# Substitutions in a nanobody against xylulose kinase

The starting design is a 121-residue nanobody modelled against xylulose kinase from Spirochaetota, possibly a single domain of the enzyme.

Target sequence: MNCTVASEQIRMLFGMSIEDMNYSAAMAPIGAEGIVVLPFFNGERIPNLPQGKAGILGGTATNFSKENIARAAMEAAIFGMRIGLESFKRLGFPACEIRLTGGGAKSALWREIAANVTGLPVHVPKEEEAAALGAALQALWCYECIQRSRPVEIETIVDKHVNFDEGSNVEPEKLKVMKYEAAYAEYEKYLGALTPLYR

Starting nanobody: QVQLQESGGGLVQAGGSLRLSCAASRSISDFNEMNWYRQPPGMQRELVATISRNDNTDYADSVKGRFTISRDRARNTVYLQMNSLKPEDTGVYYCNAEGYDYGGETKDNYWGQGTQVTVSS

Here is the predicted structure of the unmutated complex.
Amino acid sequence: MNCTVASEQIRMLFGMSIEDMNYSAAMAPIGAEGIVVLPFFNGERIPNLPQGKAGILGGTATNFSKENIARAAMEAAIFGMRIGLESFKRLGFPACEIRLTGGGAKSALWREIAANVTGLPVHVPKEEEAAALGAALQALWCYECIQRSRPVEIETIVDKHVNFDEGSNVEPEKLKVMKYEAAYAEYEKYLGALTPLYR
Amino acid sequence: QVQLQESGGGLVQAGGSLRLSCAASRSISDFNEMNWYRQPPGMQRELVATISRNDNTDYADSVKGRFTISRDRARNTVYLQMNSLKPEDTGVYYCNAEGYDYGGETKDNYWGQGTQVTVSS
């Protein structure tokens, strides 16, 4: 899942730098005053909407601002992640933390949104090491599986070789988590209402 | 750097009122959020009220309808009006200011020294 597609489309639509996008989104409150972005610019696999389209919903004359739309685009990526996490939880695999990588992990606001929408702590591997080490760990994991003729758990290898930027760690805050429960419910309402159109 | 100084704490009987003030050493318009936190005895610090740059406010459920956050940009001061106080509101109250750098990679986070609020039954 590419968490940045909707944010990049919105950023380019308004002609903003990455810094302008982050700044604009930070100016808006949690829940973007009721603006909801459905981020399916390239369809979506979770939920399974290969014909899904993007949408900007909930707009009024007073809330249809660059700041609210930018905020809603960043929130939508994490709302989508939460849908997936809740599906795994129902299958008996609850997550206990979020690990962010890539360009979005540089945004302090995005890290806070991730923590407060999911209610889980957020950790960021050091970006340069995570990209290079990821490729090396995949190769090592594949080699170990072949040599042993059995699966080797990737977590064992990752725990030994990945460093984290502890300065970027974010803990969820109860008040903000509660506010995001309301915003997430609104996102789900729009998603549910539009899902029949995407089939 | 930014200094935040709380005042207005004290001892008050249940049902009474207090108004906390937080004076900032520079313009409070520079921050994305100004917050009040409290730390009850033996418990972790918790967010009580927030006011965003756009004057949007929000409150913990335990204080909704009783507490009001406000600010005076001319005086660089944030207030917490606390009405209908309960013994459960006892704790150290901290003023907090949050802002993102322009690039959005870091969050600046400034704290006051705290002011004690004690509500007797």
């Amino acid at each position: 899942m590419n968490c940045t597609v909707a944010s990049e489309q919105i950023r380019m639509l308004f002609g903003m730098s990455i810094e302008d996008m982050n700044y604009s989104a930070a100016m808006a409150p949690i829940g973007a005053e009721g603006i909801v972005v459905l981020p399916f610019f390239n369809g979506e696999r979770i939920p399974n909407l290969p014909q899904g389209k993007a949408g900007i919903l909930g707009g009024t004359a007073t809330n249809f601002s660059k700041e609210n739309i930018a905020r809603a685009a960043m929130e939508a990526a994490i709302f989508g992640m939460r849908i997936g996490l809740e599906s795994f939880k129902r299958l008996g695999f609850p997550a206990c933390e979020i690990r962010l990588t890539g360009g979005g992990a540089k945004s302090a606001l995005w890290r806070e949104i991730a923590a407060n929408v999911t209610g889980l702590p957020v950790h960021v591997p050091k970006e340069e090491e995570a990209a290079a080490l990821g490729a090396a760990l995949q190769a090592l994991w594949c080699y170990e599986c072949i040599q042993r003729s059995r699966p080797v758990e990737i977590e064992t290898i990752v725990d030994k070789h990945v460093n984290f930027d502890e300065g970027s760690n974010v803990e969820p805050e109860k008040l903000k988590v509660m506010k995001y429960e309301a915003a997430y419910a609104e996102y789900e309402k729009y998603l549910g209402a539009l899902t029949p159109l995407y089939r | 750097q930014v200094q935040l100084q709380e005042s207005g704490g004290g001892l008050v009987q249940a049902g009474g009122s207090l108004r906390l003030s937080c004076a900032a050493s520079r313009s409070i318009s520079d921050f994305n959020e100004m917050n009040w936190y409290r730390q009850p005895p033996g418990m972790q610090r918790e967010l009580v009220a927030t006011i965003s740059r756009n004057d949007n406010t929000d409150y913990a459920d335990s204080v909704k309808g009783r507490f009001t956050i406000s600010r005076d940009r001319a005086r660089n001061t944030v207030y917490l009006q606390m009405n209908s106080l309960k013994p459960e509101d006892t704790g150290v109250y901290y003023c907090n200011a949050e802002g993102y750098d322009y690039g959005g990679e870091t969050k600046d986070n400034y704290w006051g020294q705290g002011t004690q609020v004690t509500v007797s039954s």

Residues are numbered sequentially along each chain, not by an antibody scheme. All structures and binding outcomes here are computed predictions, not measurements.

The nanobody's CDR3 lies across two target helices. Its Y100 packs against target A26, A108 and L109, its Y102 rests on E19 and Y23, and its K107 pairs with E112. In CDR2, R53 and N56 cover target M27 and P29. Binder E33 and E98 form salt bridges with target K176, as binder D58 does with K179. Each variant is built from, and compared with, the incumbent, the best design so far.

## CDR2 and the neighbouring charges

R53M with E98L ranks far worse, and no reliable pose emerges. Binder R53 had packed against target M27, while E98 paired with K176 and lay near the like-charged E173. Relieving that repulsion with leucine also sacrifices the salt bridge, but either substitution could be responsible.

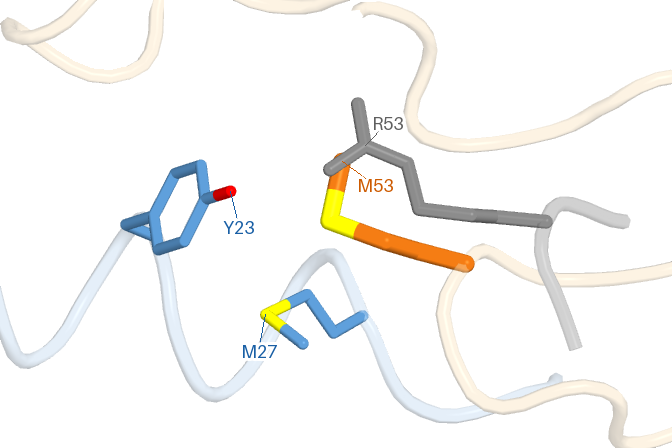
R53M beside target Y23 and M27, with the old side chain in gray, the new one in orange and target residues in blue. Each close-up shows one of several predicted models, with close polar atoms joined by dashes; some don't hold up in repeat predictions, and the text doesn't count them.

With N56V and G99K, predicted affinity increases. Valine retains the asparagine's packing on target P29 and also reaches target E33, plausibly because a compact nonpolar group suits this proline-containing loop. Position 99 has no consistent contact before or after. Binder Y37 loses its hydrogen bond to target E173, L47 now packs there, and E98 no longer crowds that acid. Both substitutions are carried forward.

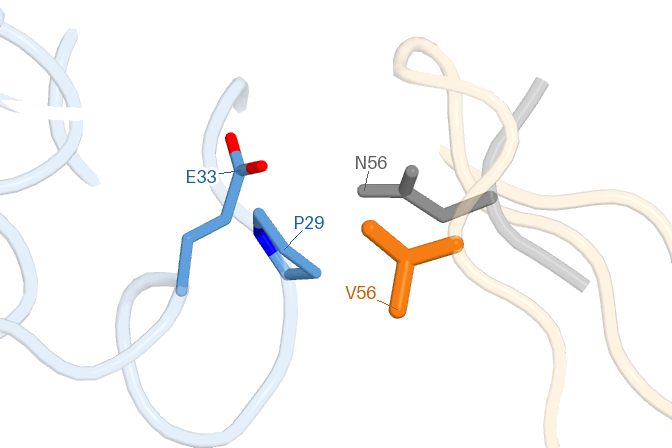
N56V with target P29 and E33.

## CDR3 across the helices

The combination of E33A, G104A and K107S is far inferior by the score and cannot be placed with confidence. It removes two salt bridges, from binder E33 to target K176 and from binder K107 to E112. It also adds a methyl group at G104, whose backbone bonded to that of target A108. The lost charge pairs are a plausible but unproven cause.

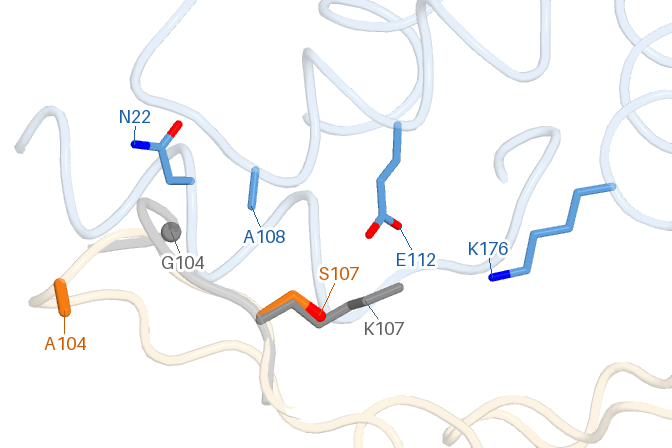
K107S and G104A with target N22, A108, E112 and K176.

R53L, Y59V and Y100F together rank far worse, leaving the pose uncertain. Binder R53 covered target M27, whereas Y59 only grazed L175. Phenylalanine keeps the ring with which Y100 packed on target A26, A108 and L109, but cannot make its hydrogen bond to E112.

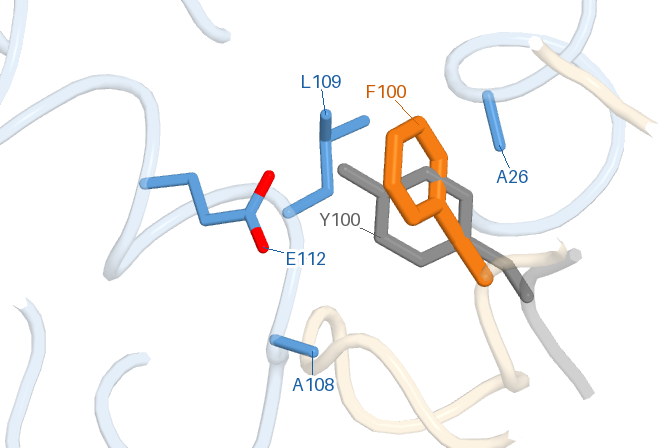
Y100F with target A26, A108, L109 and E112.

Predicted affinity decreases sharply when Y100F is paired with G104D, and no dependable pose results. Both variants lacking the tyrosine hydroxyl fare badly, suggesting that it matters. However, aspartate also puts bulk and charge where binder G104 approached the backbone of target A108, which could be enough in itself.

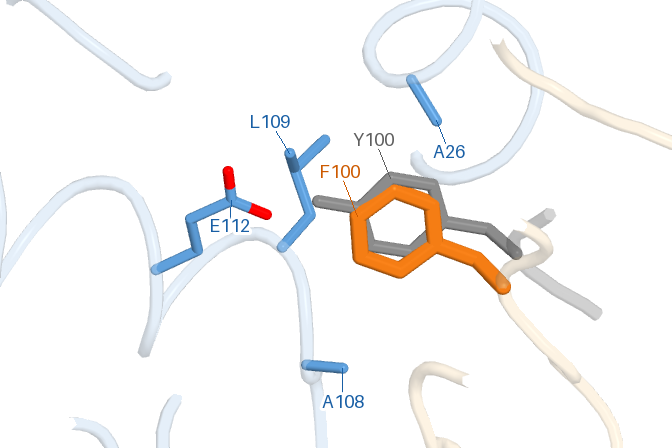
Y100F among target A26, A108, L109 and E112.

A variant carrying G103T and K107M ranks far below the incumbent. The backbone hydrogen bond from binder G103 to target N22 disappears, and threonine only brushes E19 and N22. Methionine has roughly the reach of lysine but no charge, so the salt bridge to target E112 gives way to marginal contact with A108 and E112. Escaping the like charge of target K176 apparently does not compensate.

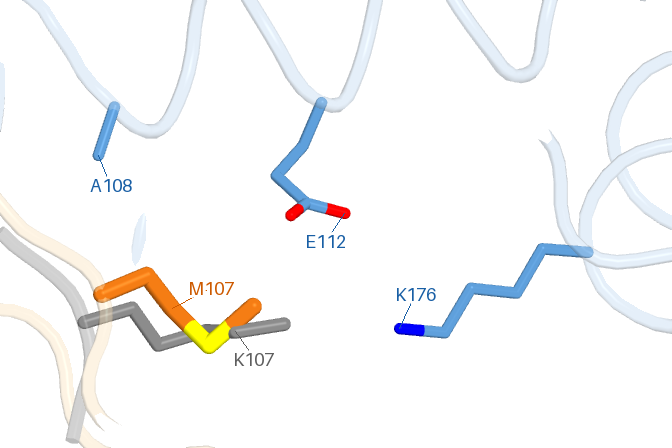
K107M with target A108, E112 and K176.

E105D with K107S is also far inferior by the score, with no trustworthy placement. Binder E105 packed on target K106 and bonded to R111 through backbone, and aspartate shortens its side chain by one carbon. Serine removes the salt bridge to target E112. Loss of binder K107 is a recurring feature of poor variants, although never the only change.

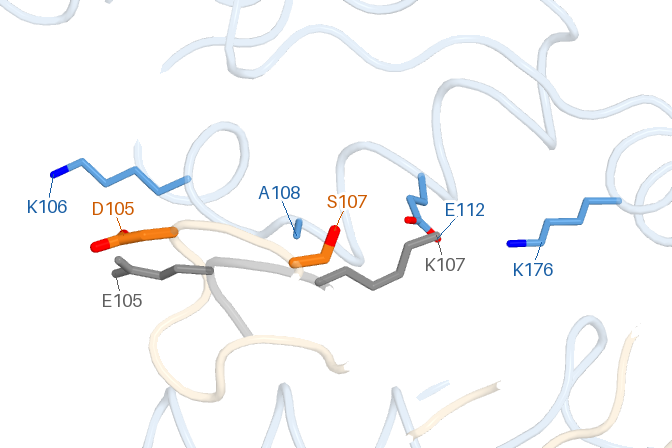
E105D and K107S with target K106, A108, E112 and K176.

Y59F plus Y102W ranks worse. Position 59 remains in glancing contact with target L175. Tryptophan still packs on target E19 and Y23 but loses the tyrosine's packing and hydrogen bond with D20, and binder E105 slips off target K106. This acidic end of the helix probably prefers a ring tipped with a hydroxyl to a larger one.

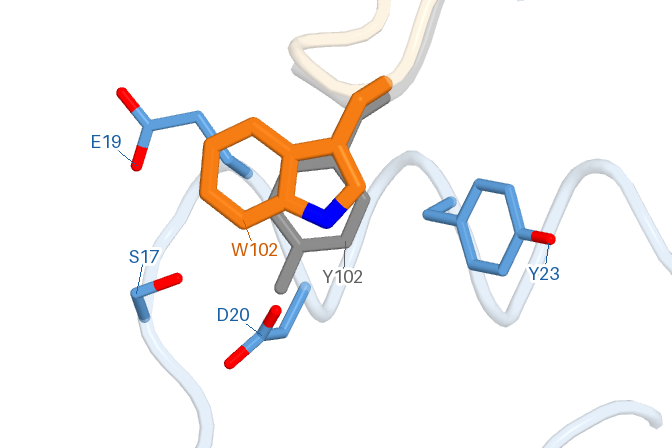
Y102W with target S17, E19, D20 and Y23.

G104S, T106Y and N109R give a variant that is superior by the score. Serine preserves the backbone bond to target A108, packs on N22 and hydrogen-bonds to that residue's backbone. Tyrosine, like the threonine before it, scarcely contacts A108. Arginine turns an idle position into another salt bridge with target E112, and binder E98 no longer lies close to that acid, though E105 loses its packing on target K106. The new polar contacts may explain the gain, and all three substitutions enter the incumbent.

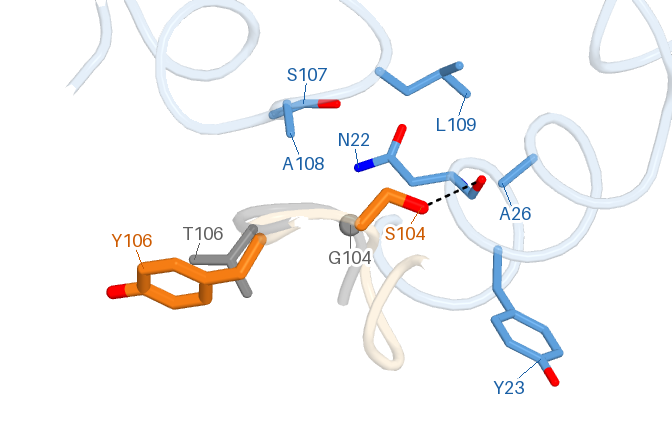
G104S and T106Y with target N22, Y23, A26, S107, A108 and L109.

## The CDR3 tip and the contacts around P29

Predicted affinity decreases with V56D, K99G and S104G. Aspartate trades packing on target P29 and E33 for a salt bridge with K179, while position 99 stays out of steady contact. Glycine at 104 gives up the bonds to target N22 and A108, and binder G103 also loses its bond to N22. New contacts, from binder N54 to target P29 and from Y106 to D165 and G167, seem insufficient to offset these losses.

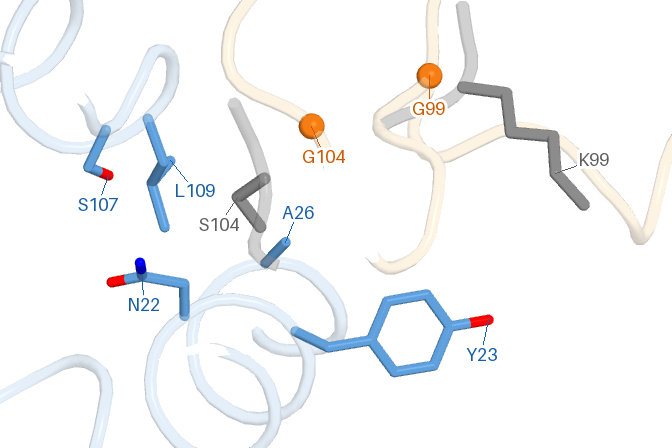
S104G and K99G with target N22, Y23, A26, S107 and L109.

V56T, S104A and E105G leave the ranking essentially unchanged, and the incumbent stays. Threonine loses the valine's packing and only skims target K179, but binder N54 takes over against P29. Alanine keeps the packing on target N22 and the backbone bond to A108, adding a backbone bond to S107. Position 105 is peripheral with either residue. The serine hydroxyl at 104 thus appears dispensable here, and alanine looks a less likely cause of the earlier drop with G104A.

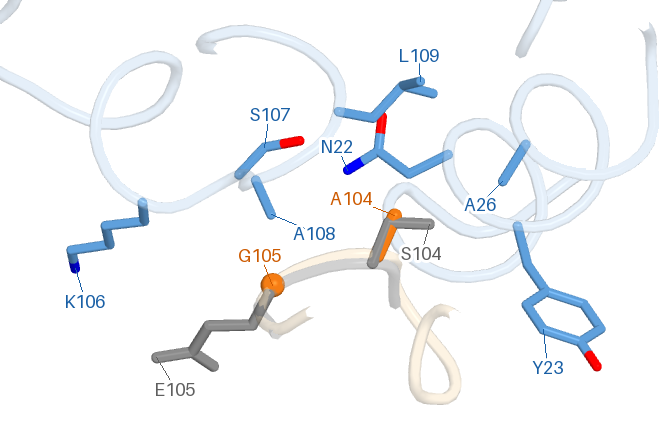
S104A and E105G with target N22, Y23, A26, K106, S107, A108 and L109.

The set S52R, V56L and S104V ranks far worse and yields no credible pose. All three enlarge a side chain: binder S52 lay at the edge of target P29, V56 packed on P29 and E33, and S104 fitted against N22 and A108. Crowding is a reasonable guess, but its location cannot be established.

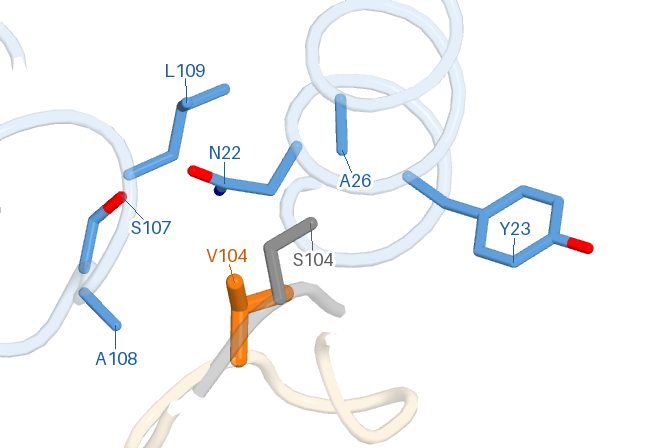
S104V with target N22, Y23, A26, S107, A108 and L109.

With K99R, S104G and Y106T, predicted affinity decreases greatly and the placement becomes unreliable. Reverting binder S104 removes the side chain that engaged target N22, but K99 had no steady partner and Y106 only grazed A108. Since earlier incumbents carried both G104 and T106, the contacts do not account for so large a drop.

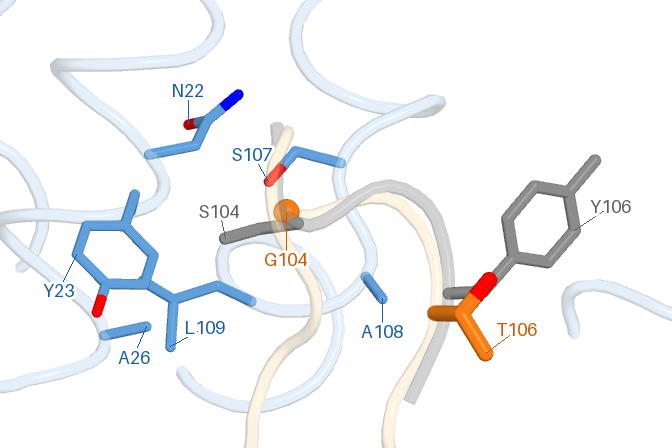
S104G and Y106T with target N22, Y23, A26, S107, A108 and L109.

D101P with G103H ranks better. Neither new residue contacts the target consistently, whereas binder D101 had brushed target Y23 and G103 had bonded to N22. Elsewhere, binder Y102 gains a hydrogen bond to target S17, and E105 regains its packing on K106 while nearing the like-charged D165. Binder S104 loses its contacts with N22, and L47 leaves E173. The benefit may be indirect, with proline restricting the backbone and the pair reshaping the loop. Both substitutions are retained.

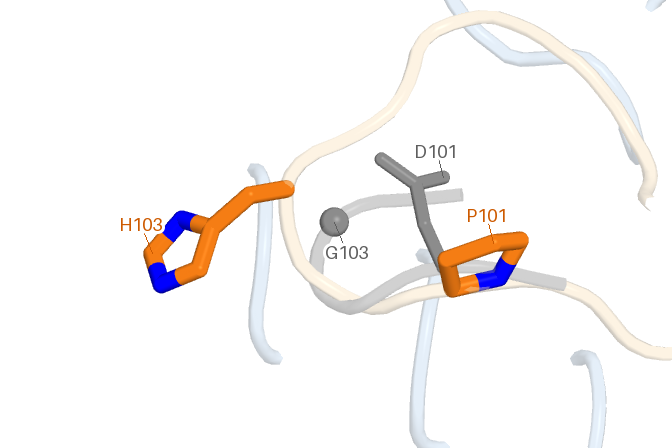
G103H and D101P, with no target residue near enough to be drawn.

## The flanks near P29 and K176

S52L combined with E98Q is far inferior by the score, without a convincing pose. Binder S52 had only slight contact with target P29, as did E98 with K176. Leucine may crowd the site and glutamine may upset the local charge balance, but such faint contacts offer little explanation.

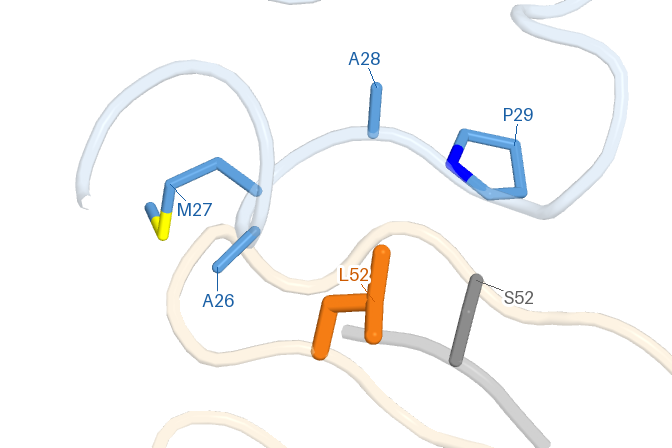
S52L with target A26, M27, A28 and P29.

E33I and Y59V together rank far worse, and the pose is again unresolved. Isoleucine cannot replace the salt bridge from binder E33 to target K176, while Y59 hardly reached L175. The charge pair is the more obvious loss, although the tyrosine could also support the nanobody's own fold.

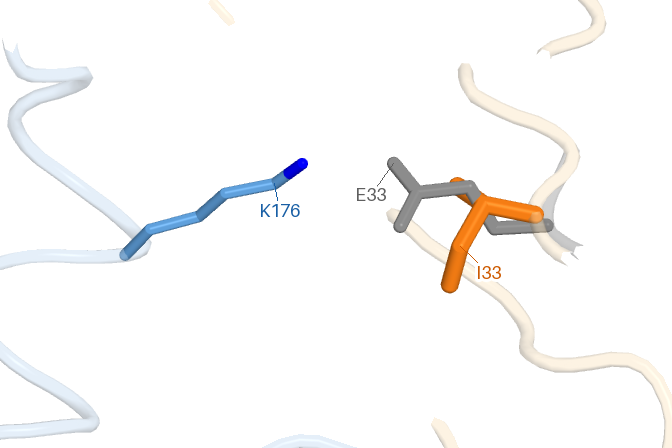
E33I with target K176.

## The resulting interface

The best design carries N56V, G99K, D101P, G103H, G104S, T106Y and N109R. It ranks far better than the starting design, and its interface is predicted with confidence.

Best design: QVQLQESGGGLVQAGGSLRLSCAASRSISDFNEMNWYRQPPGMQRELVATISRNDVTDYADSVKGRFTISRDRARNTVYLQMNSLKPEDTGVYYCNAEKYPYHSEYKDRYWGQGTQVTVSS

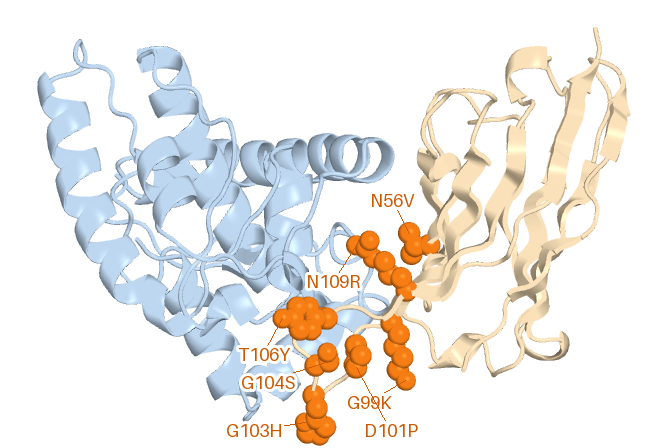
The final complex, with the target in pale blue, the binder in pale orange and side chains that differ from the start as orange spheres.

The predictions favor two tyrosines in CDR3: Y100 against the largely nonpolar patch of target A26, A108 and L109, and Y102 against E19 and Y23, hydrogen-bonding to S17 and D20. They also favor complementary charges, with binder K107 and R109 facing target E112, binder E33 facing K176 and binder D58 facing K179.

Around this core, the preferred design keeps binder R53 on target M27, L47 on L175 and K176, and a compact valine at 56 on P29. Its Y106 reaches target D165 and G167. A small residue, serine or alanine, suits binder position 104, and proline at 101 with histidine at 103 appears to help through loop shape.

The predictions disfavor variants that remove the charge at binder 33, 53, 98 or 107, replace either central tyrosine, enlarge position 52, or put valine or aspartate at 104. Because every variant changes several residues, these preferences are inferred from combinations.